Editing a nanobody against a barstar domain protein

The starting design is a nanobody of 115 residues, seated against a mostly helical surface of a bacterial barstar (barnase inhibitor) domain-containing protein. All structures and binding changes described here are computed, not measured in the lab.

Target sequence: MATVQLAGDRITDWDSFHTESAQAFGFPDFYGRNMDAWVDCLSYLRDDEGMCRFKLKPKEVLTIEISHSADLHKRLPDLVEDVEFCCTAINDRCEDYGEPPVIELVWK

Starting nanobody: QLQLVESGGGLVQAGGSMRLSCAASRNIDDFFIGWHRQAPGKQRELVAKIFLDLTAYADSVKGRFTISRDNTKNTVYLQMNSLKVEDTAVYYCAARESGSDETYWGQGTQVTVSS

The two are predicted to dock like this:
């Protein structure tokens, strides 16, 4: 079981979201700091040549816990919506390949 | 500035099909683009959303509606099949650039499904 935590109170804008994400997930130095790059980096969690520090076993799930989420939702509702959309879409892609969902997003 | 123009709405019998188009005034490659609808007396609701090659749908339209895009034409489509009377609404296209808080809306196109 793999879990990563993002502190919602450290996320004050899109720039800080990408900084916190890159640090928490261990994205490569060439991380493009946009949602295209975010999705790309998280699309290979079960692959041998992954784009982050997590390398999941088959059927293993990465739990992404975002704390202080009620305040984050109030301050940055579009960011919360985009993160939810991208996580859902990555999971749907897994199901298209006949694999179980790979990400569990938890708002704390 | 971004302008969005919806087209393709009209009257259709239940069980029929219709395709809506949303033409953008410039490149929308990095945008989250969605179709929303508002029936009389109801709140506006998200129907379908696309970002890059990723799509999501409201439960009420899954399997019947398909969102797609043609980046060479800066256009997003909503293919609506197996239409039901409850799909009757004004359909709006919305776009927001990734990393931005500004959402652009079209003026809407009426879809009326008759029994």
């Amino acid at each position: 079981m793999a879990t990563v935590q993002l502190a919602g109170d450290r996320i004050t804008d899109w720039d800080s979201f990408h900084t916190e994400s890159a640090q928490a997930f261990g994205f490569p130095d060439f991380y493009g700091r946009n949602m295209d790059a975010w999705v790309d980096c998280l699309s290979y969690l079960r692959d041998d040549e992954g784009m982050c520090r997590f390398k999941l076993k088959p059927k293993e799930v990465l739990t992404i816990e975002i704390s202080h989420s009620a305040d984050l939702h109030k301050r940055l509702p579009d960011l919360v919506e985009d993160v939810e959309f991208c996580c859902t879409a990555i999971n749907d892609r897994c199901e298209d390949y006949g694999e179980p969902p790979v990400i569990e997003l938890v708002w704390k | 500035q971004l302008q969005l123009v919806e087209s393709g709405g009209g009257l259709v019998q239940a069980g029929g099909s219709m395709r809506l188009s949303c033409a953008a005034s410039r490149n929308i490659d990095d945008f989250f683009i969605g179709w929303h609808r508002q029936a009389p007396g109801k709140q506006r609701e998200l129907v379908a959303k696309i970002f890059l090659d990723l799509t999501a749908y409201a439960d009420s339209v899954k399997g019947r509606f398909t969102i797609s895009r043609d980046n060479t034409k800066n256009t997003v489509y909503l293919q609506m099949n197996s239409l039901k009377v409850e799909d009757t609404a004004v359909y709006y296209c919305a776009a927001r650039e990734s990393g931005s808080d500004e959402t652009y809306w079209g003026q809407g196109t009426q879809v009326t499904v008759s029994s």

Numbering runs sequentially along each chain and follows no antibody scheme. The interface centers on the target's Phe85, which touches the binder's Phe32 in the CDR1 loop and Lys49, Phe51, Leu54 and Ala56 in CDR2. Salt bridges flank this core: binder Lys49 pairs with target Glu81 and Asp82, binder Asp53 with target Arg93, and binder Arg96, in CDR3, with target Asp78 and Asp82. Each variant is made from the best design so far, the incumbent, and compared with it.

We begin with D53K, which reverses the charge of the CDR2 residue paired with target Arg93. Predicted affinity is compromised, and the starting design stays. The variant cannot be placed reliably, but trading a salt bridge for two neighboring positive charges is a plausible cause.

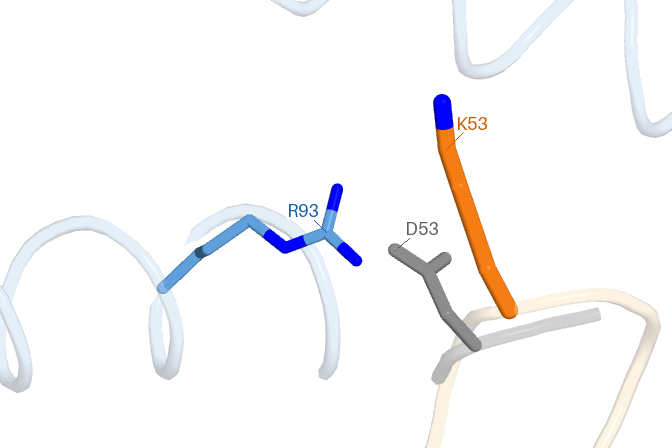
The D53K site with target Arg93, showing the old side chain in gray, the new one in orange and the target in blue. The close-ups each come from a single predicted structure, whose polar contacts are dashed; the discussion ignores those that don't recur across predictions.

D101L puts leucine in CDR3, where aspartate only grazes target Asp78. The complex is likely looser than with the incumbent, so the edit is dropped. No dependable structure emerges to explain this, though a greasy side chain may be ill suited to a polar edge.

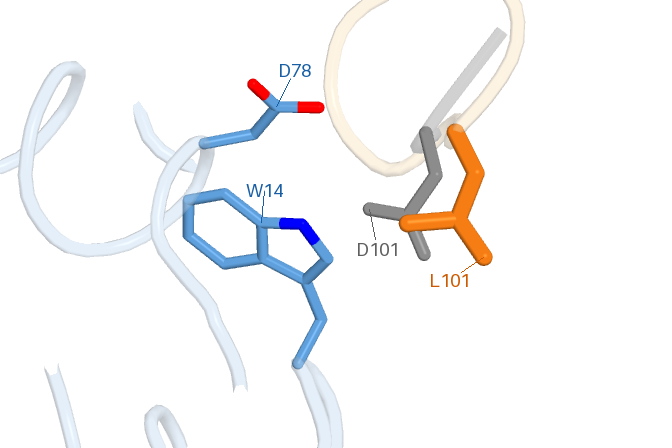
The D101L site with target Trp14 and Asp78.

L52Y and L54E change CDR2 together. Binder Leu52 rests on target Asp36, while Leu54 lies against target Val39, Phe85 and Ala89. As modeled, the pair appears to impair binding and is not kept. The new geometry is uncertain. A charge on that nonpolar patch is the natural suspect, although this variant cannot separate the edits.

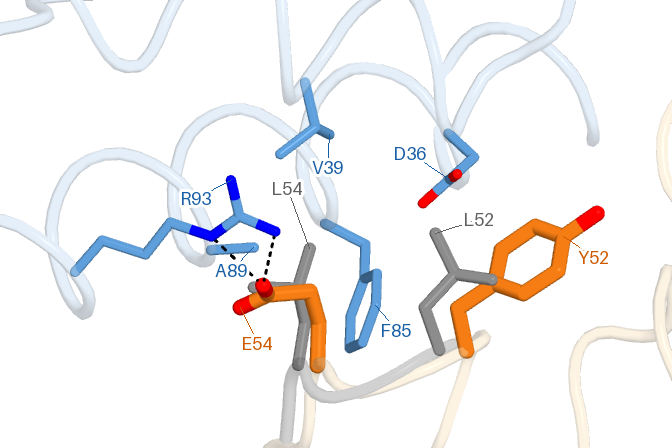
L54E and L52Y with target Asp36, Val39, Phe85, Ala89 and Arg93.

D101S gives serine to the CDR3 position where aspartate grazes target Asp78. This variant is predicted to associate more readily and becomes the incumbent. Serine hardly reaches Asp78 either. Elsewhere, binder Phe51 and Leu54 gain contact with target Cys86, and binder Lys49 loses its bridge to target Asp82. Removing a negative charge near an acidic surface may help, but leucine removes it too, so being small or polar probably matters as well.

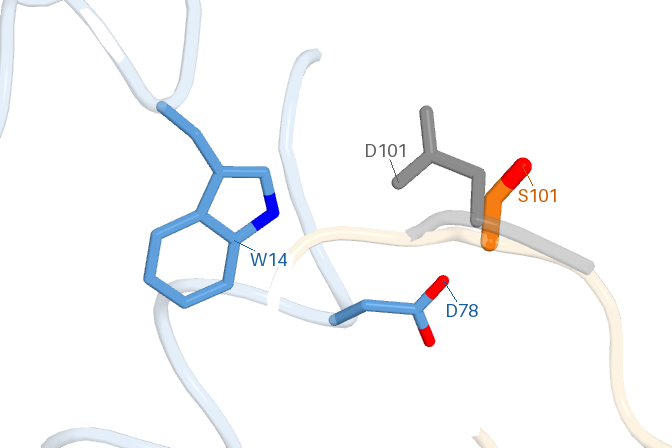
The D101S site with target Trp14 and Asp78.

F51M replaces the CDR2 ring lying against target Met35, Asp36, Phe85 and Cys86, while S100Y enlarges a CDR3 residue that brushes target Trp14 and Asp78. Computed affinity falls sharply, and both edits are discarded. With no trustworthy arrangement to inspect, either the loss of a flat packing surface or crowding by tyrosine could be responsible.

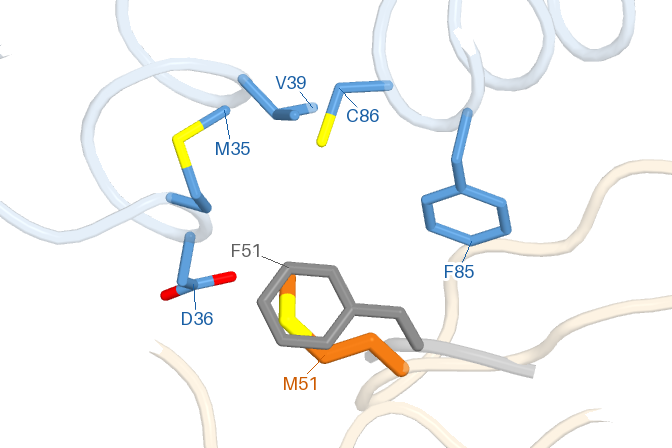
The F51M site with target Met35, Asp36, Val39, Phe85 and Cys86.

Next come K49E and L54N in CDR2. Binder Lys49 bridges to target Glu81 and leans on Phe85, and binder Leu54 covers target Val39, Phe85, Cys86 and Ala89. The complex is likely far looser, so the incumbent stands. Its structure is unresolved, but glutamate would presumably repel Glu81, and asparagine would offer little to a nonpolar patch.

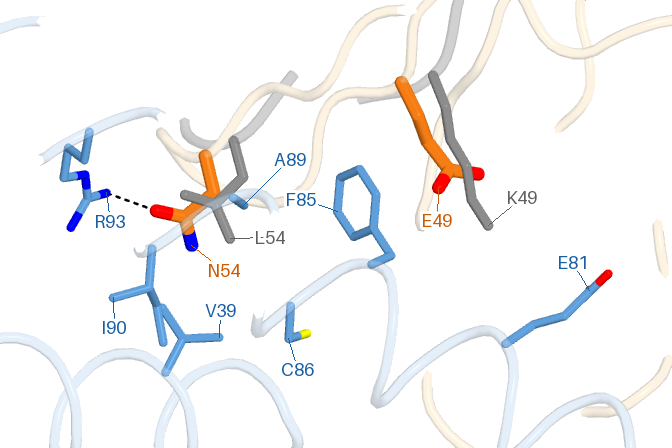
L54N and K49E amid target residues including Val39, Glu81, Phe85 and Ala89.

F32R and G99E introduce charges in CDR1 and CDR3. Binder Phe32 sits against target Asp82, Phe85 and Cys86, whereas Gly99 scarcely meets target Trp14. In the model the pair greatly impairs binding and is set aside. No clear docking results. Lost aromatic packing may be to blame, or the loop may need glycine's flexibility.

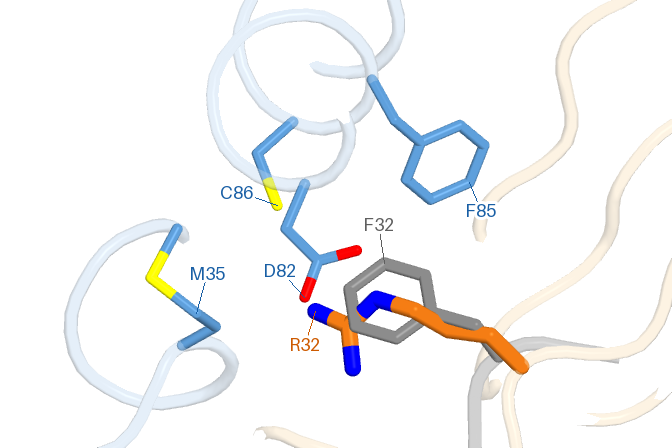
The F32R site with target Met35, Asp82, Phe85 and Cys86.

L52K places lysine in CDR2, where the incumbent's leucine touches target Asp36 and Val39. The variant is expected to associate less readily, and leucine stays. Lysine still touches Asp36, but forms no salt bridge and leaves Val39. Binder Phe32 gains target Met35, while binder Phe51 and Leu54 lose target Cys86. The new charge may cost hydration without earning a partner: a nearby acid does not guarantee an ion pair.

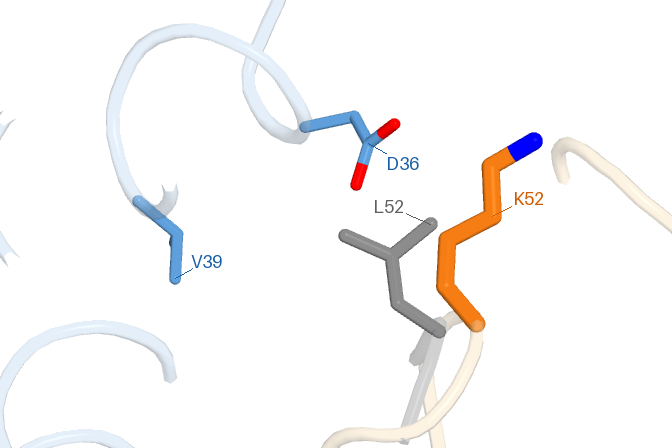
The L52K site with target Asp36 and Val39.

F32Y adds a hydroxyl to the CDR1 ring touching target Asp82, Phe85 and Cys86, and A56I enlarges a CDR2 residue touching only target Phe85. Predicted affinity is greatly improved, and both edits join the incumbent. Tyr32 keeps target Asp82 and Phe85 but leaves Cys86, while Ile56 spans target Phe85, Thr88 and Ala89. Broader packing along the helix is an attractive explanation, though neither edit is tested alone.

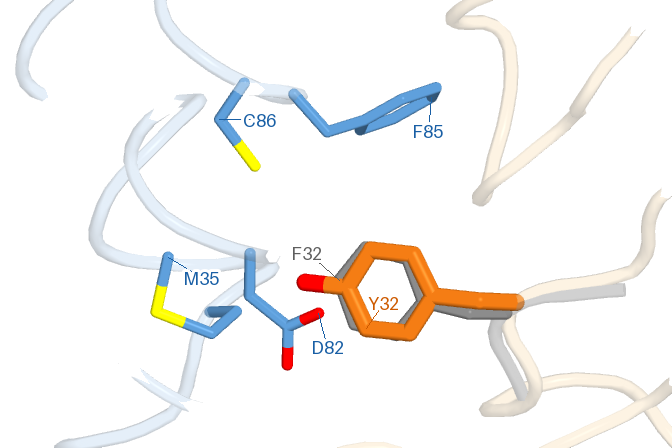
The F32Y site with target Met35, Asp82, Phe85 and Cys86.

Y32R and F51W alter two core rings. Binder Tyr32 contacts target Asp82 and Phe85, and binder Phe51 contacts target Met35, Phe85 and Cys86. The complex is likely much looser, and neither edit is retained. Arg32 bridges to target Asp82 but abandons Phe85, while Trp51 keeps the old contacts and adds Asp82. New bridges also link binder Lys62 to target Asp92 and Glu95, and binder Arg96 to target Glu81. Meanwhile binder Asp53 loses target Arg93, and binder Leu54 loses target Cys86. The extra ion pairs apparently cannot make up for a disturbed core.

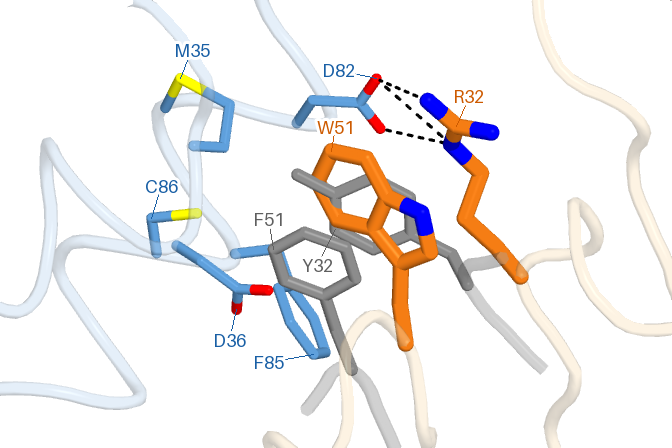
F51W and Y32R with target Met35, Asp36, Asp82, Phe85 and Cys86.

Y32A shortens the CDR1 side chain lying on target Asp82 and Phe85, and G99K adds lysine where CDR3 skims target Trp14. Modeled binding is severely impaired, leaving the incumbent in place. There is no reliable structure. Every variant so far that removes the ring at binder position 32 fares badly, but the glycine edit could contribute here too.

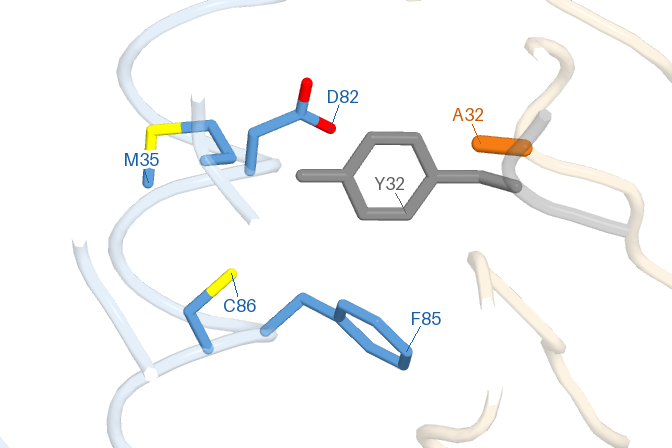
The Y32A site with target Met35, Asp82, Phe85 and Cys86.

L54M changes the CDR2 leucine on target Val39, Phe85, Cys86 and Ala89, and R96L replaces the CDR3 arginine bridging target Asp78 and Asp82. The variant is predicted to associate far less readily and is dropped. Its placement is uncertain. Leucine cannot pair with those acids, which is a likely cost, and flexible methionine may also fit the nonpolar patch less well.

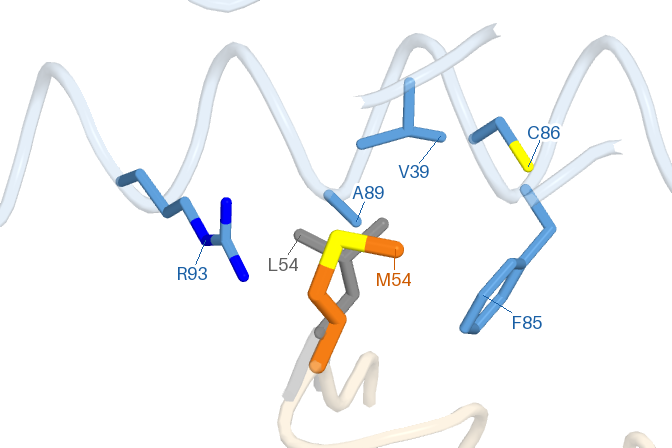
The L54M site with target Val39, Phe85, Cys86, Ala89 and Arg93.

L52Y now appears alone, at the CDR2 leucine touching target Asp36. Predicted affinity is essentially unaltered, so the incumbent remains. Tyrosine keeps that contact, while binder Phe51 and Leu54 lose target Cys86 at no evident cost. This tolerance points toward L54E as the trouble in the earlier pair, although the surrounding design has since changed.

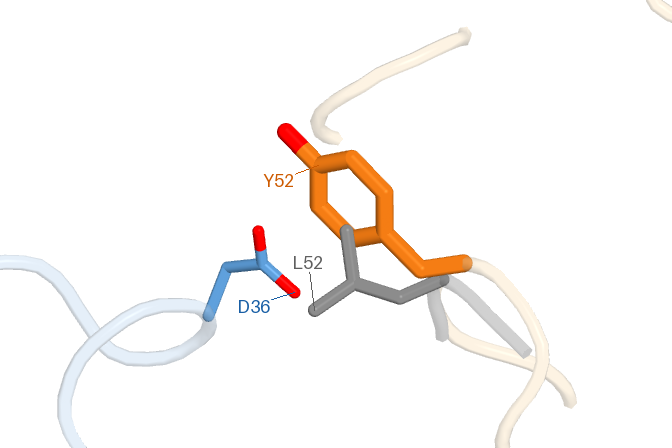
The L52Y site with target Asp36.

L52T puts a smaller, polar residue at the same contact with target Asp36, and S98D changes a CDR3 serine that just reaches target Met35. The complex is likely tighter, and this variant becomes the incumbent. Thr52 stays on target Asp36. Asp98 lies against target Met35 and hydrogen bonds to its backbone, though it also approaches the like charge of target Asp82. Binder Phe51 gains target Asp36, and both it and Leu54 lose target Cys86. The hydrogen bond may outweigh the repulsion, but the gain belongs to the pair.

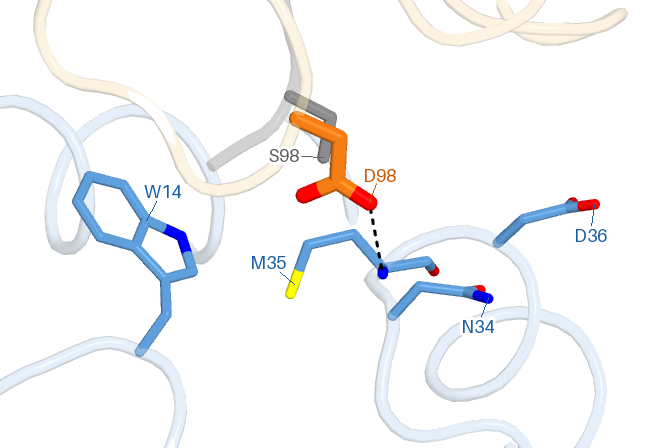
The S98D site with target Trp14, Asn34, Met35 and Asp36.

F51Y adds a hydroxyl to the CDR2 ring on target Met35, Asp36 and Phe85. As modeled, it leaves binding about the same, and phenylalanine is retained. Tyrosine preserves those contacts and adds a hydrogen bond to the backbone of Asp36. That bond may merely repay the cost of taking the hydroxyl out of water.

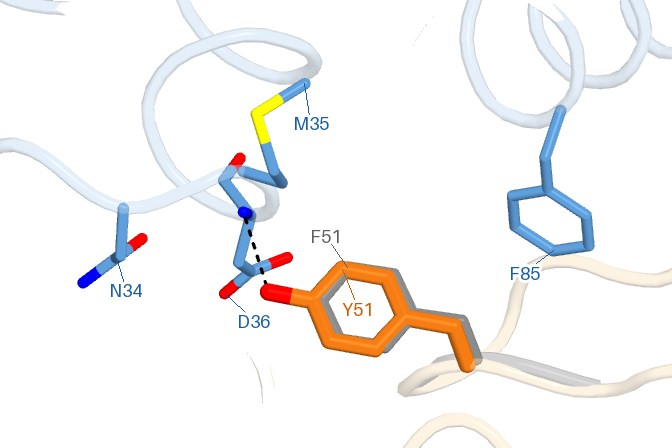
The F51Y site with target Asn34, Met35, Asp36 and Phe85.

Y32L replaces the CDR1 ring on target Asp82 and Phe85, and I56N replaces the CDR2 isoleucine on target Phe85, Thr88 and Ala89. The variant is expected to associate much less readily and is not kept. Leu32 holds the same partners, but Asn56 reaches only Phe85. Reduced coverage of the helix probably hurts, and leucine may be a poor substitute for a ring.

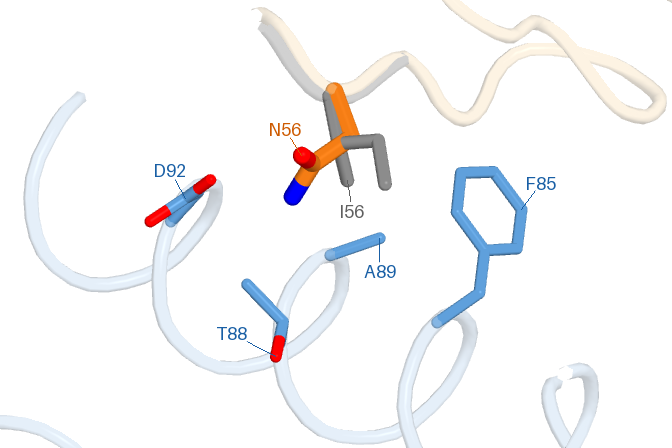
The I56N site with target Phe85, Thr88, Ala89 and Asp92.

The best design overall carries F32Y, L52T, A56I, S98D and D101S. Its interface is modeled with confidence, and its predicted binding is far better than that of the start.

Final nanobody: QLQLVESGGGLVQAGGSMRLSCAASRNIDDFYIGWHRQAPGKQRELVAKIFTDLTIYADSVKGRFTISRDNTKNTVYLQMNSLKVEDTAVYYCAAREDGSSETYWGQGTQVTVSS

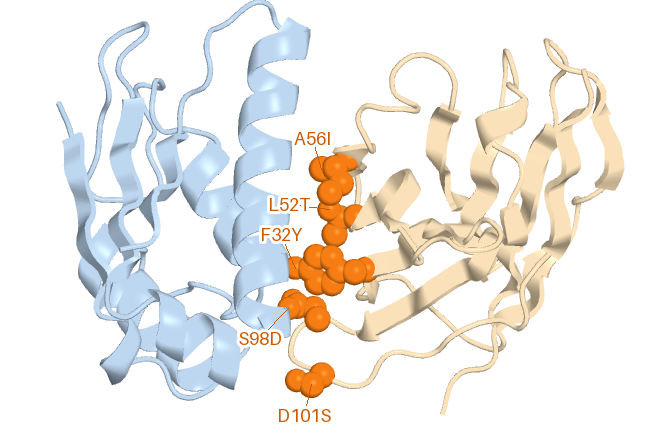
The whole final complex, with the target in pale blue, the binder in pale orange and side chains that differ from the start as orange spheres.

The predictions favor a binder that surrounds the target's Phe85 with aromatic rings at positions 32 and 51 and branched nonpolar side chains at 54 and 56. Around this core they favor complementary charges: binder Lys49 for target Glu81, binder Arg96 for target Asp78 and Asp82, and aspartate over lysine at 53, near target Arg93. At the binder's edge they favor serine at 101, and Thr52 together with Asp98, which reaches the target's backbone.

Much of this evidence comes from paired edits, so individual assignments remain inferences. With that caution, the predictions argue against removing the binder's core rings, making 54 or 56 polar, reversing or removing its paired charges, and placing lysine at 52 or leucine at 101. They favor preserving the packing around target Phe85 over adding salt bridges at its expense.